The target was a BrnT family toxin from Desulfovibrionaceae.

Target sequence: MRFAWDEDKNTSNFYKHGLWLEDAWAVFQGPMTIRVDDRRDYGETRYVALGCLENTIVFLAYALRDGAVRVISMRRANKAERKIYEAEAQV

Starting nanobody, numbered sequentially along the chain: QVKLEESGGGLVQAGGSLRLSCAASGRTSEIFLMGWFRQTPGKERELVAAIFIGNGVAHYADSVKGRFTISRDNAKSTVYLQMNSLKPEDTAVYYCAAYVVPTKKDYWGPGTQVTVSS

The two are predicted to dock like this:
Amino acid sequence: MRFAWDEDKNTSNFYKHGLWLEDAWAVFQGPMTIRVDDRRDYGETRYVALGCLENTIVFLAYALRDGAVRVISMRRANKAERKIYEAEAQV
Amino acid sequence: QVKLEESGGGLVQAGGSLRLSCAASGRTSEIFLMGWFRQTPGKERELVAAIFIGNGVAHYADSVKGRFTISRDNAKSTVYLQMNSLKPEDTAVYYCAAYVVPTKKDYWGPGTQVTVSS
């Protein structure tokens, strides 16, 4: 069982969003709001989540495939997503 | 190093329930993700359920959603798999696994047999 990412996607994610996929493990240390991404049949179960990386609310896409959690993309949450996170991730 | 030890396997009739336990020892503070895999002869291991130790988020294979529940007891460094409404196709050796960071290493238990009879 692994926590993984594609290295080309890691590089492109940094140039697009200023965030490294390799840092996504830290998001799983704190509260998250998660839903299944069922807009398409990806051939795998995909998830979208809002969470926190350091002091930044982030949007995270990942999948569960071949016994691995695979990080697909990560970006800063927009204003609407931040409001959702603040309302739903409060316990 | 992390050592894993499963318990709770056995023989059960279809429709029945079992609870598996996986106790971790050693450098358990580095465990990031724990879960259960299962394997039938001649097939590769498949993920059954996984849980993130830091926040308790759980994921399940489609074939077990609604029937199996993974949970954690961080004080005991233990995860559980509650298996309800068991089917003959759930018959397998069940393996506990742990993924640690920053070393990115997998650790595996020796496995426990679950047999579901018709």

All structures and effects on binding described here were computed, not measured.

The first trial made the mutation N55V in the binder's CDR2, where the asparagine lay against target F28 and hydrogen-bonded to the backbone of F28 and G30. The mutation was predicted to be strongly deleterious, and the starting design remained the current lead. The variant could not be placed reliably on the target, probably because a valine side chain cannot make those hydrogen bonds.

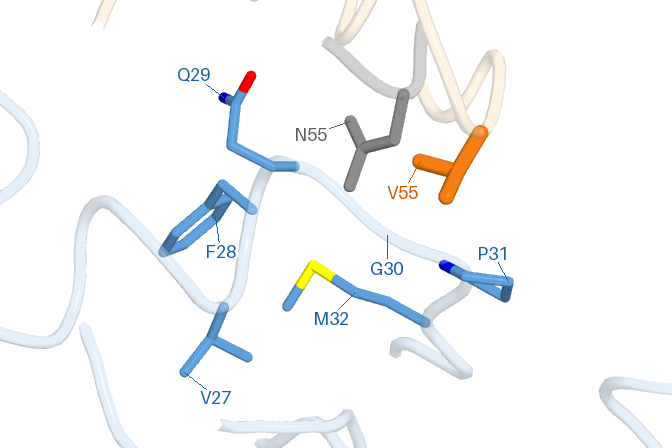
Binder mutation N55V beside target V27 through M32, with the old side chain gray, the new one orange and the target residues blue. These views use one predicted model apiece and draw its polar contacts as dashes; a bond that most other predictions lack is treated as absent in the text.

Trial 2 introduced D106Y in CDR3, replacing an aspartate that touched target M1 and hydrogen-bonded to its backbone. The calculation heavily disfavored it and gave no dependable binding mode. A small acidic group may have suited the target's N-terminus better than a bulky ring.

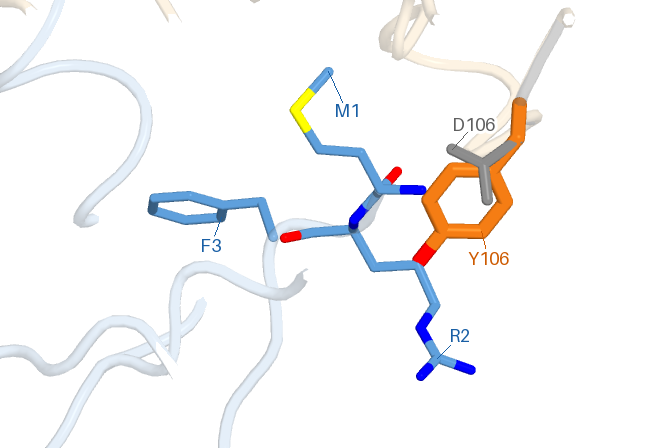
D106Y near target M1, R2 and F3, with the variant superimposed on the earlier design's pose.

In trial 3, F52N replaced a CDR2 phenylalanine that nestled against target F3, F28 and V69. This was expected to reduce affinity sharply. The complex became uncertain, plausibly because a small polar amide was a poor partner for three hydrophobic side chains.

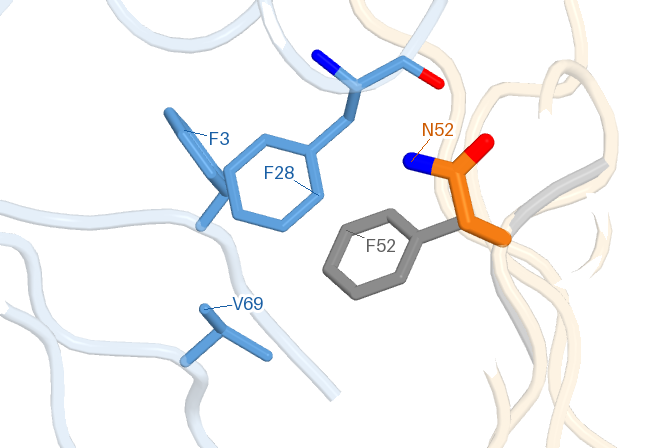
F52N with target F3, F28 and V69, the variant overlaid on the earlier design's pose.

Trial 4 tested Y99F in CDR3. The tyrosine lay along target M1, R2 and F3 and hydrogen-bonded to the F3 backbone. The variant was far inferior by the score, and its position on the target was unresolved. Since only the hydroxyl had been removed, the hydrogen bond seemed to matter.

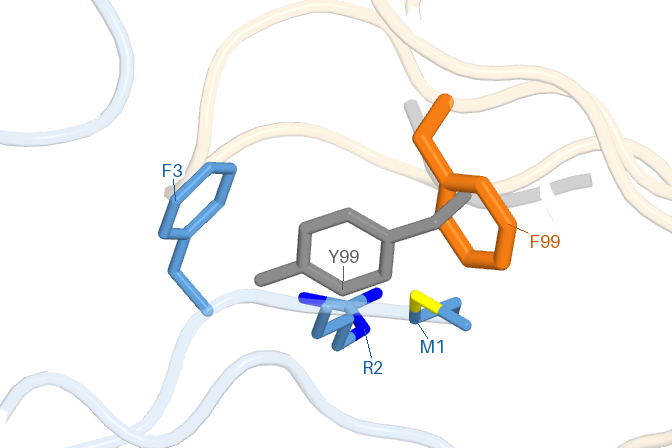
Y99F alongside target M1, R2 and F3.

Trial 5 made Y99E, replacing the same tyrosine and its contacts with the target's first three residues. The mutation was predicted to be beneficial, and the variant became the current lead. The glutamate rested against target R2 and hydrogen-bonded to the backbone of both R2 and F3. Elsewhere, binder N55 gained a main-chain hydrogen bond with target F28, while binder F32 lost contact with that residue and binder D106 lost its bond to target M1. A carboxylate is a good acceptor for backbone NH groups, and together with Y99F this suggested that polar bonding mattered more here than a ring.

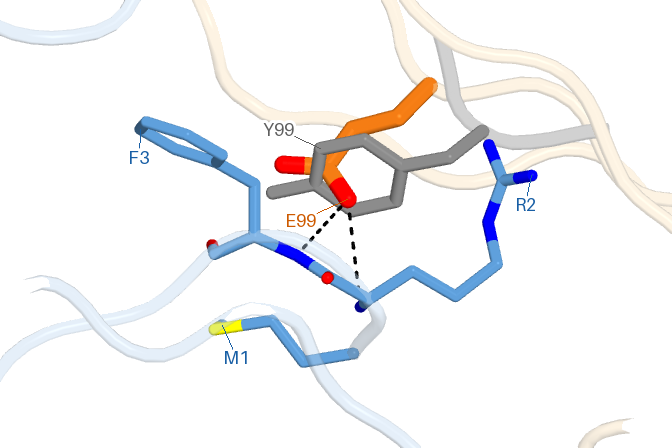
Y99E alongside target M1, R2 and F3.

Trial 6 combined G35A and F52L. Binder G35, in CDR1, had no persistent target contact, whereas F52 met target F3, F28 and V69. The pair was predicted to diminish binding greatly relative to the current lead, and no trustworthy complex emerged. Leucine may have covered the hydrophobic patch less well, but its effect could not be separated from the alanine's.

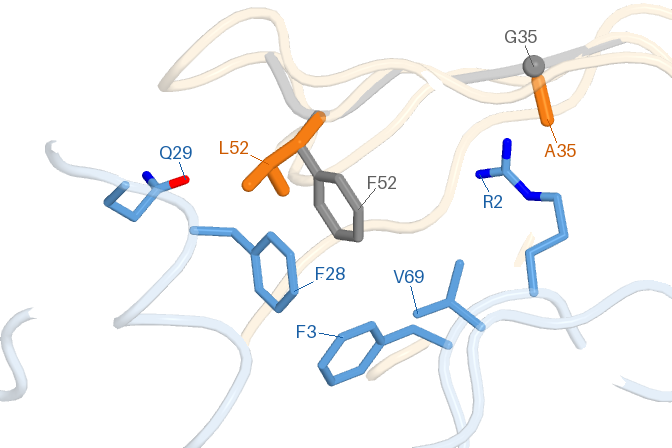
F52L and G35A with target R2, F3, F28, Q29 and V69, the variant superimposed on the earlier design's pose.

Trial 7 changed that noncontacting glycine alone, through G35E. It was strongly disfavored by the calculation, which could not settle on a binding geometry. Contacts did not explain this, although there may have been no room for a charged side chain.

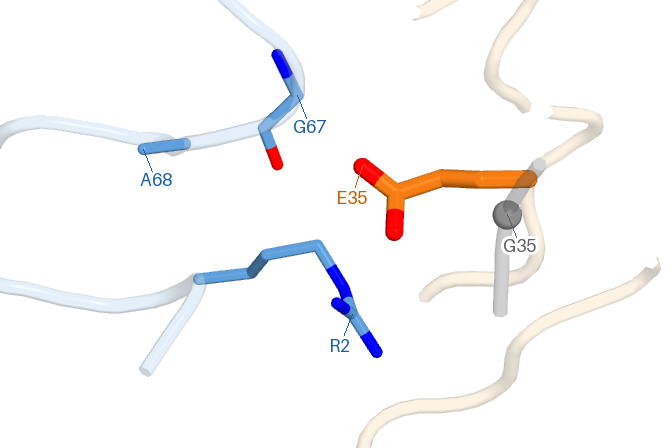
G35E near target R2, G67 and A68.

Trial 8 paired G54R with the reversion E99Y. Binder G54, in CDR2, only grazed target F28 and Q29, while E99 bonded to the backbone of target R2 and F3. By the score, the result fell far below the current lead. The new arginine touched target Q29, and the tyrosine again lay along target M1, R2 and F3, but without a hydrogen bond. Binder F32 gained contacts with target F28 and Q29, binder N55 lost its main-chain bond and packing with F28, and binder K104 parted from target W5. Losing the glutamate's bonds was a plausible cause, though neither mutation was isolated.

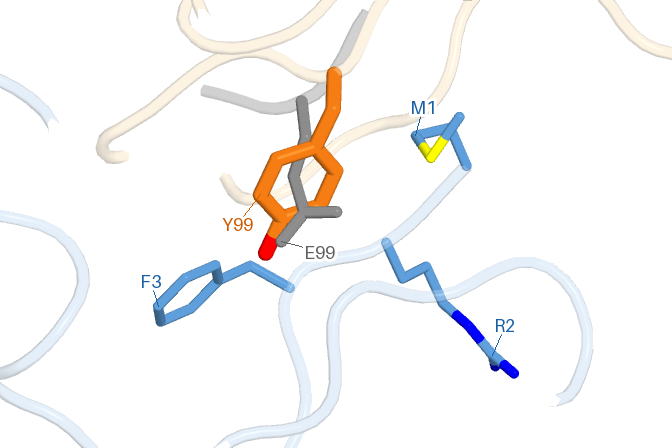
E99Y alongside target M1, R2 and F3.

Trial 9 applied F52V to the ring that contacted target F3, F28 and V69. A large loss of affinity was expected, and the binder had no reliable placement. Valine is hydrophobic too, so the patch apparently needed the reach or flat aromatic face of phenylalanine as well.

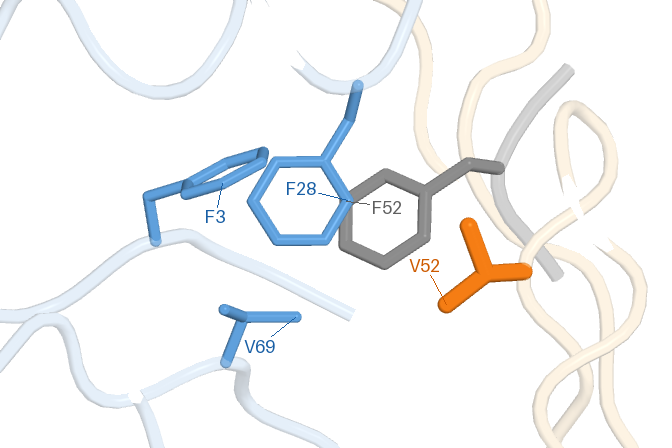
F52V facing target F3, F28 and V69.

In trial 10, F32W changed a CDR1 residue that leaned on target F3 and W25, and D106S changed the aspartate that by then only brushed target M1. Together they were predicted to be highly deleterious, leaving the interface undefined. Crowding by the indole, loss of the negative charge, or both could have been responsible.

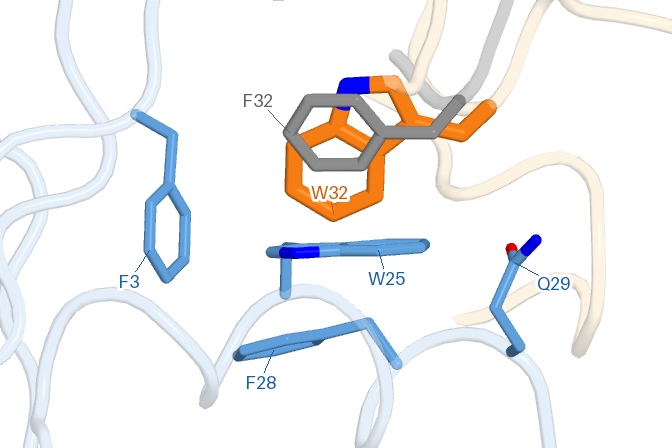
F32W among target F3, W25, F28 and Q29.

Trial 11 made A97K in CDR3, at an alanine with no consistent target contact. The calculation disfavored it by a wide margin and offered no credible complex. No lost contact accounted for this, but a long cationic side chain may have been unwelcome near target R2.

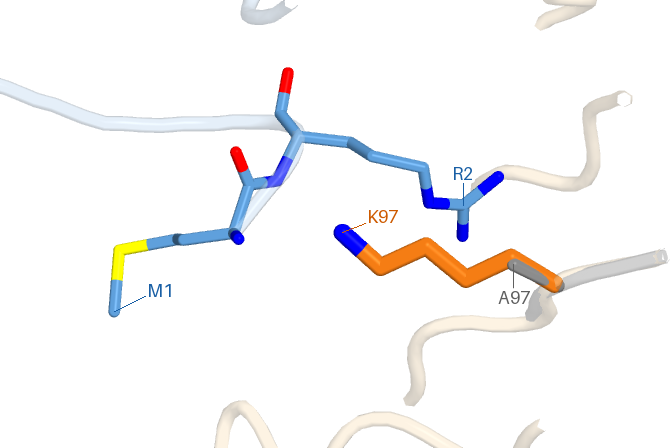
A97K near target M1 and R2, with the variant overlaid on the earlier design's pose.

Trial 12 joined L33P to E99Y. Binder L33, in CDR1, lightly touched target R2 and F3, whose backbone E99 engaged. The combination was predicted to diminish binding severely, and its contacts could not be assigned. Proline might have distorted the loop, in addition to any cost of giving up the glutamate.

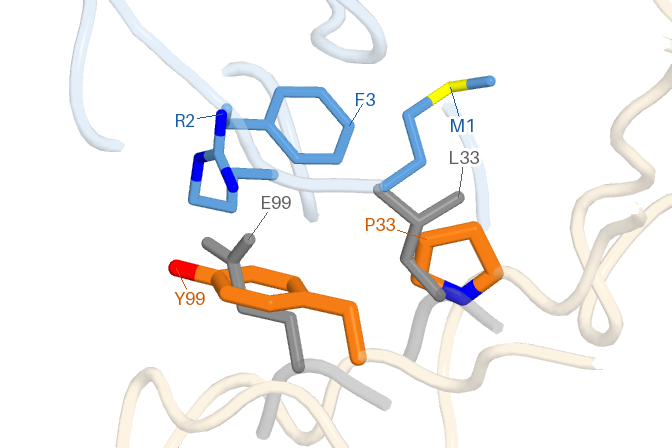
E99Y and L33P beside target M1, R2 and F3.

Trial 13 brought together F32Y, at the binder's contact with target F3 and W25, and G54N, at the fringe of target F28 and Q29. This variant was much inferior to the current lead by the score and had no well-defined orientation. A hydroxyl among the target's aromatic rings may have been costly, but the asparagine could also have contributed.

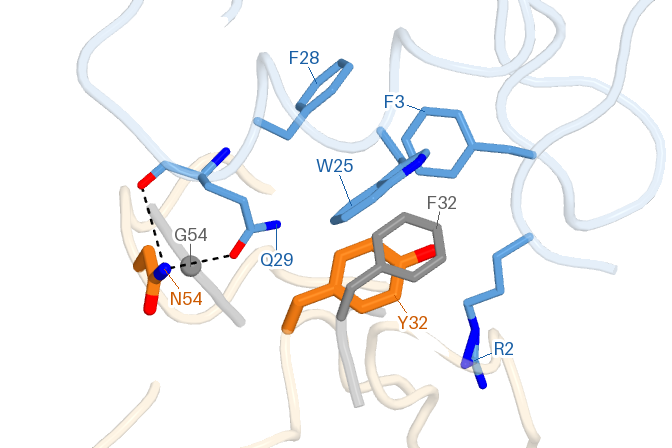
F32Y and G54N with target R2, F3, W25, F28 and Q29.

Trial 14 tested N55F. In the current lead, this asparagine sat against target F28 and G30 and hydrogen-bonded to the backbone of both. The mutation was expected to reduce affinity greatly, and the model could not position the variant with confidence. As with valine, a nonpolar side chain seemed unable to stand in for the amide.

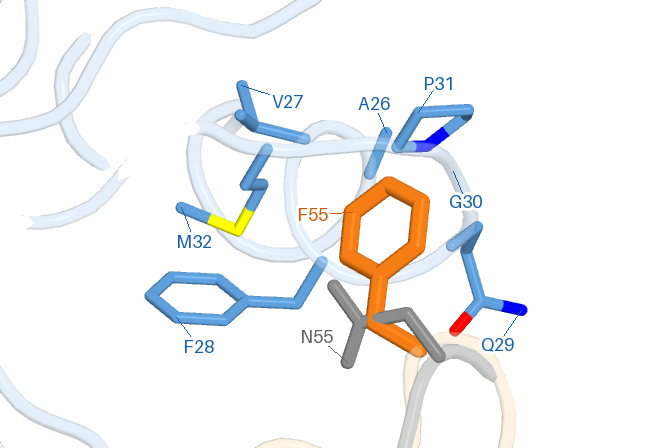
N55F beside target A26 through M32, with the variant superimposed on the earlier design's pose.

Trial 15 combined F32L with V101F in CDR3. Binder F32 contacted target F3 and W25, while V101 reached only W25. The pair was predicted to boost binding greatly, and both mutations joined E99 in the current lead. Leucine kept the contacts with F3 and W25, and the new phenylalanine spanned target F3, W5 and W25. Fuller coverage of this aromatic cluster was a likely explanation, although neither mutation was tested alone.

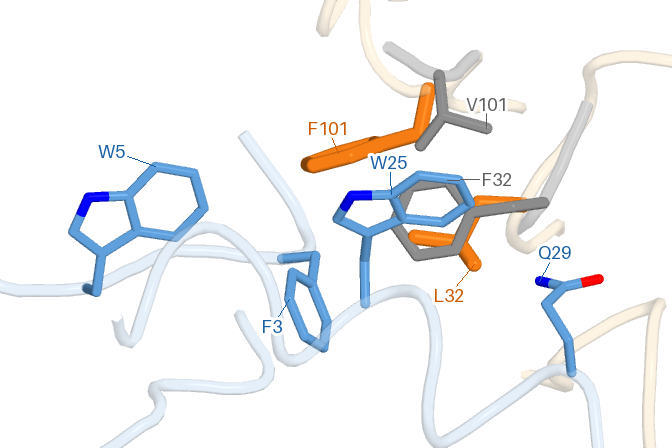
F32L and V101F among target F3, W5, W25 and Q29.

Trial 16 made N55Y at the asparagine that still bonded to the backbone of target F28 and G30. The calculation strongly disfavored the change. The tyrosine lay against target G30 and P31 without those hydrogen bonds, and binder H59 lost contact with target L64. All three replacements at position 55 thus pointed to a need for a short amide.

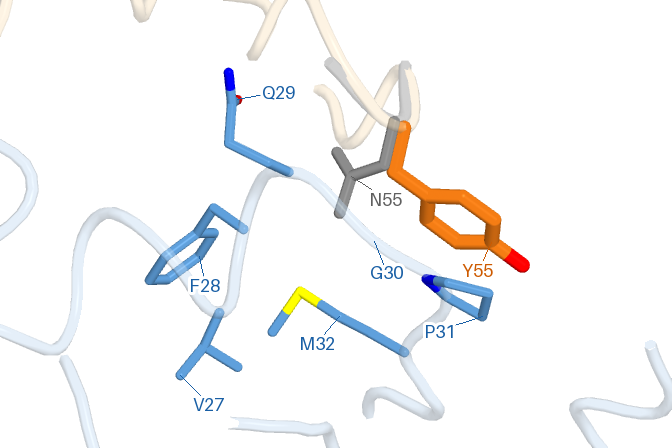
N55Y beside target V27 through M32.

Trial 17 introduced L32Y and E99Y, replacing the leucine next to target F3 and W25 and the glutamate bonded to target R2 and F3. A strongly deleterious effect was predicted, with no dependable structure for the complex. Both tyrosines had appeared in earlier disfavored pairs, but their shares of this loss remained unknown.

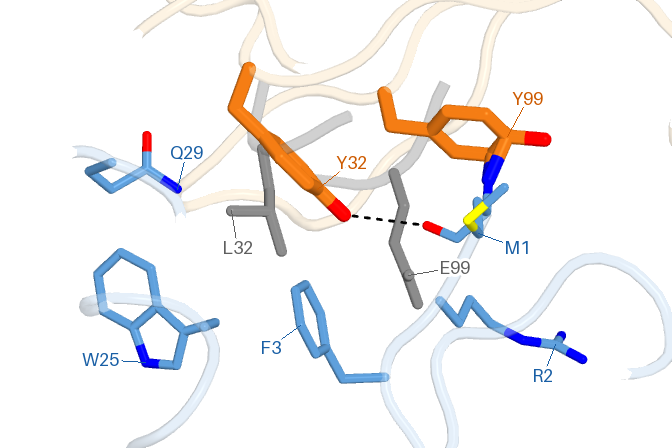
L32Y and E99Y with target M1, R2, F3, W25 and Q29.

Trial 18 made G54K at the glycine that skimmed target F28 and Q29. It was expected to enhance affinity and was carried into the current lead. The lysine rested against target Q29, while binder N55 lost its main-chain bond to target F28 but kept its side-chain bonds. The added contact may have helped. Arginine had also reached Q29 in trial 8, but in a different background and alongside E99Y, which could have masked a benefit.

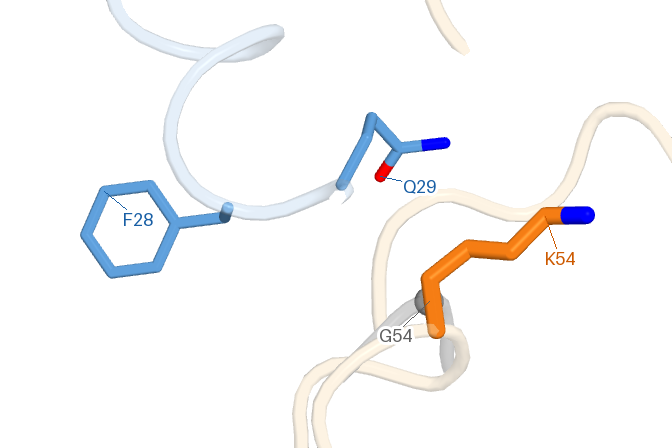
G54K next to target F28 and Q29.

The best design overall carried F32L, G54K, Y99E and V101F. It was far superior to the starting nanobody by the score, and its interface was predicted with confidence.

Final sequence: QVKLEESGGGLVQAGGSLRLSCAASGRTSEILLMGWFRQTPGKERELVAAIFIKNGVAHYADSVKGRFTISRDNAKSTVYLQMNSLKPEDTAVYYCAAEVFPTKKDYWGPGTQVTVSS

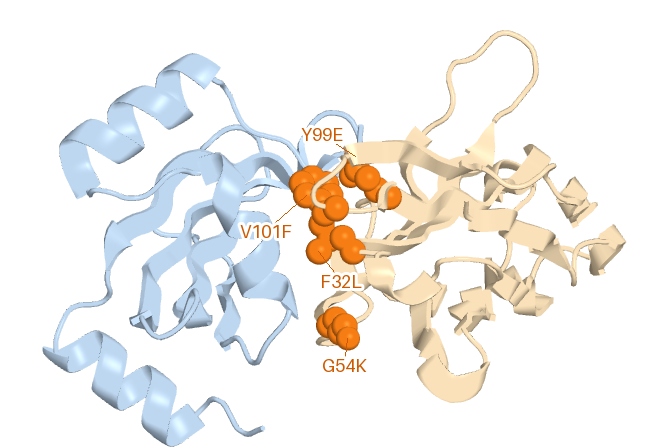
The whole final complex, with the target pale blue, the binder pale orange and the side chains that differ from the start as orange spheres.

The predictions favored a binder that covered the target's aromatic surface with hydrophobic side chains. That meant phenylalanine at binder position 52, against target F3, F28 and V69, and the L32 and F101 pair around target F3, W5 and W25. They also favored polar groups that engaged the target's backbone: asparagine at 55 for F28 and G30, and glutamate at 99 for F3. Lysine at 54 added a contact with target Q29.

In the final model, target R2 was surrounded by binder F37, A97 and E99, with a hydrogen bond to the A98 backbone and a salt bridge to D106, which argued for keeping that region acidic. Binder L47, V57, H59, P102 and K104 also made contacts, but their preferences went untested.

The calculations argued against shrinking binder F52, replacing the N55 amide, putting an aromatic ring at 99 or 106, or placing long charged side chains at G35 or A97. Tyrosine or tryptophan at 32 and proline at 33 were also suspect, though they were disfavored only in combination with other mutations.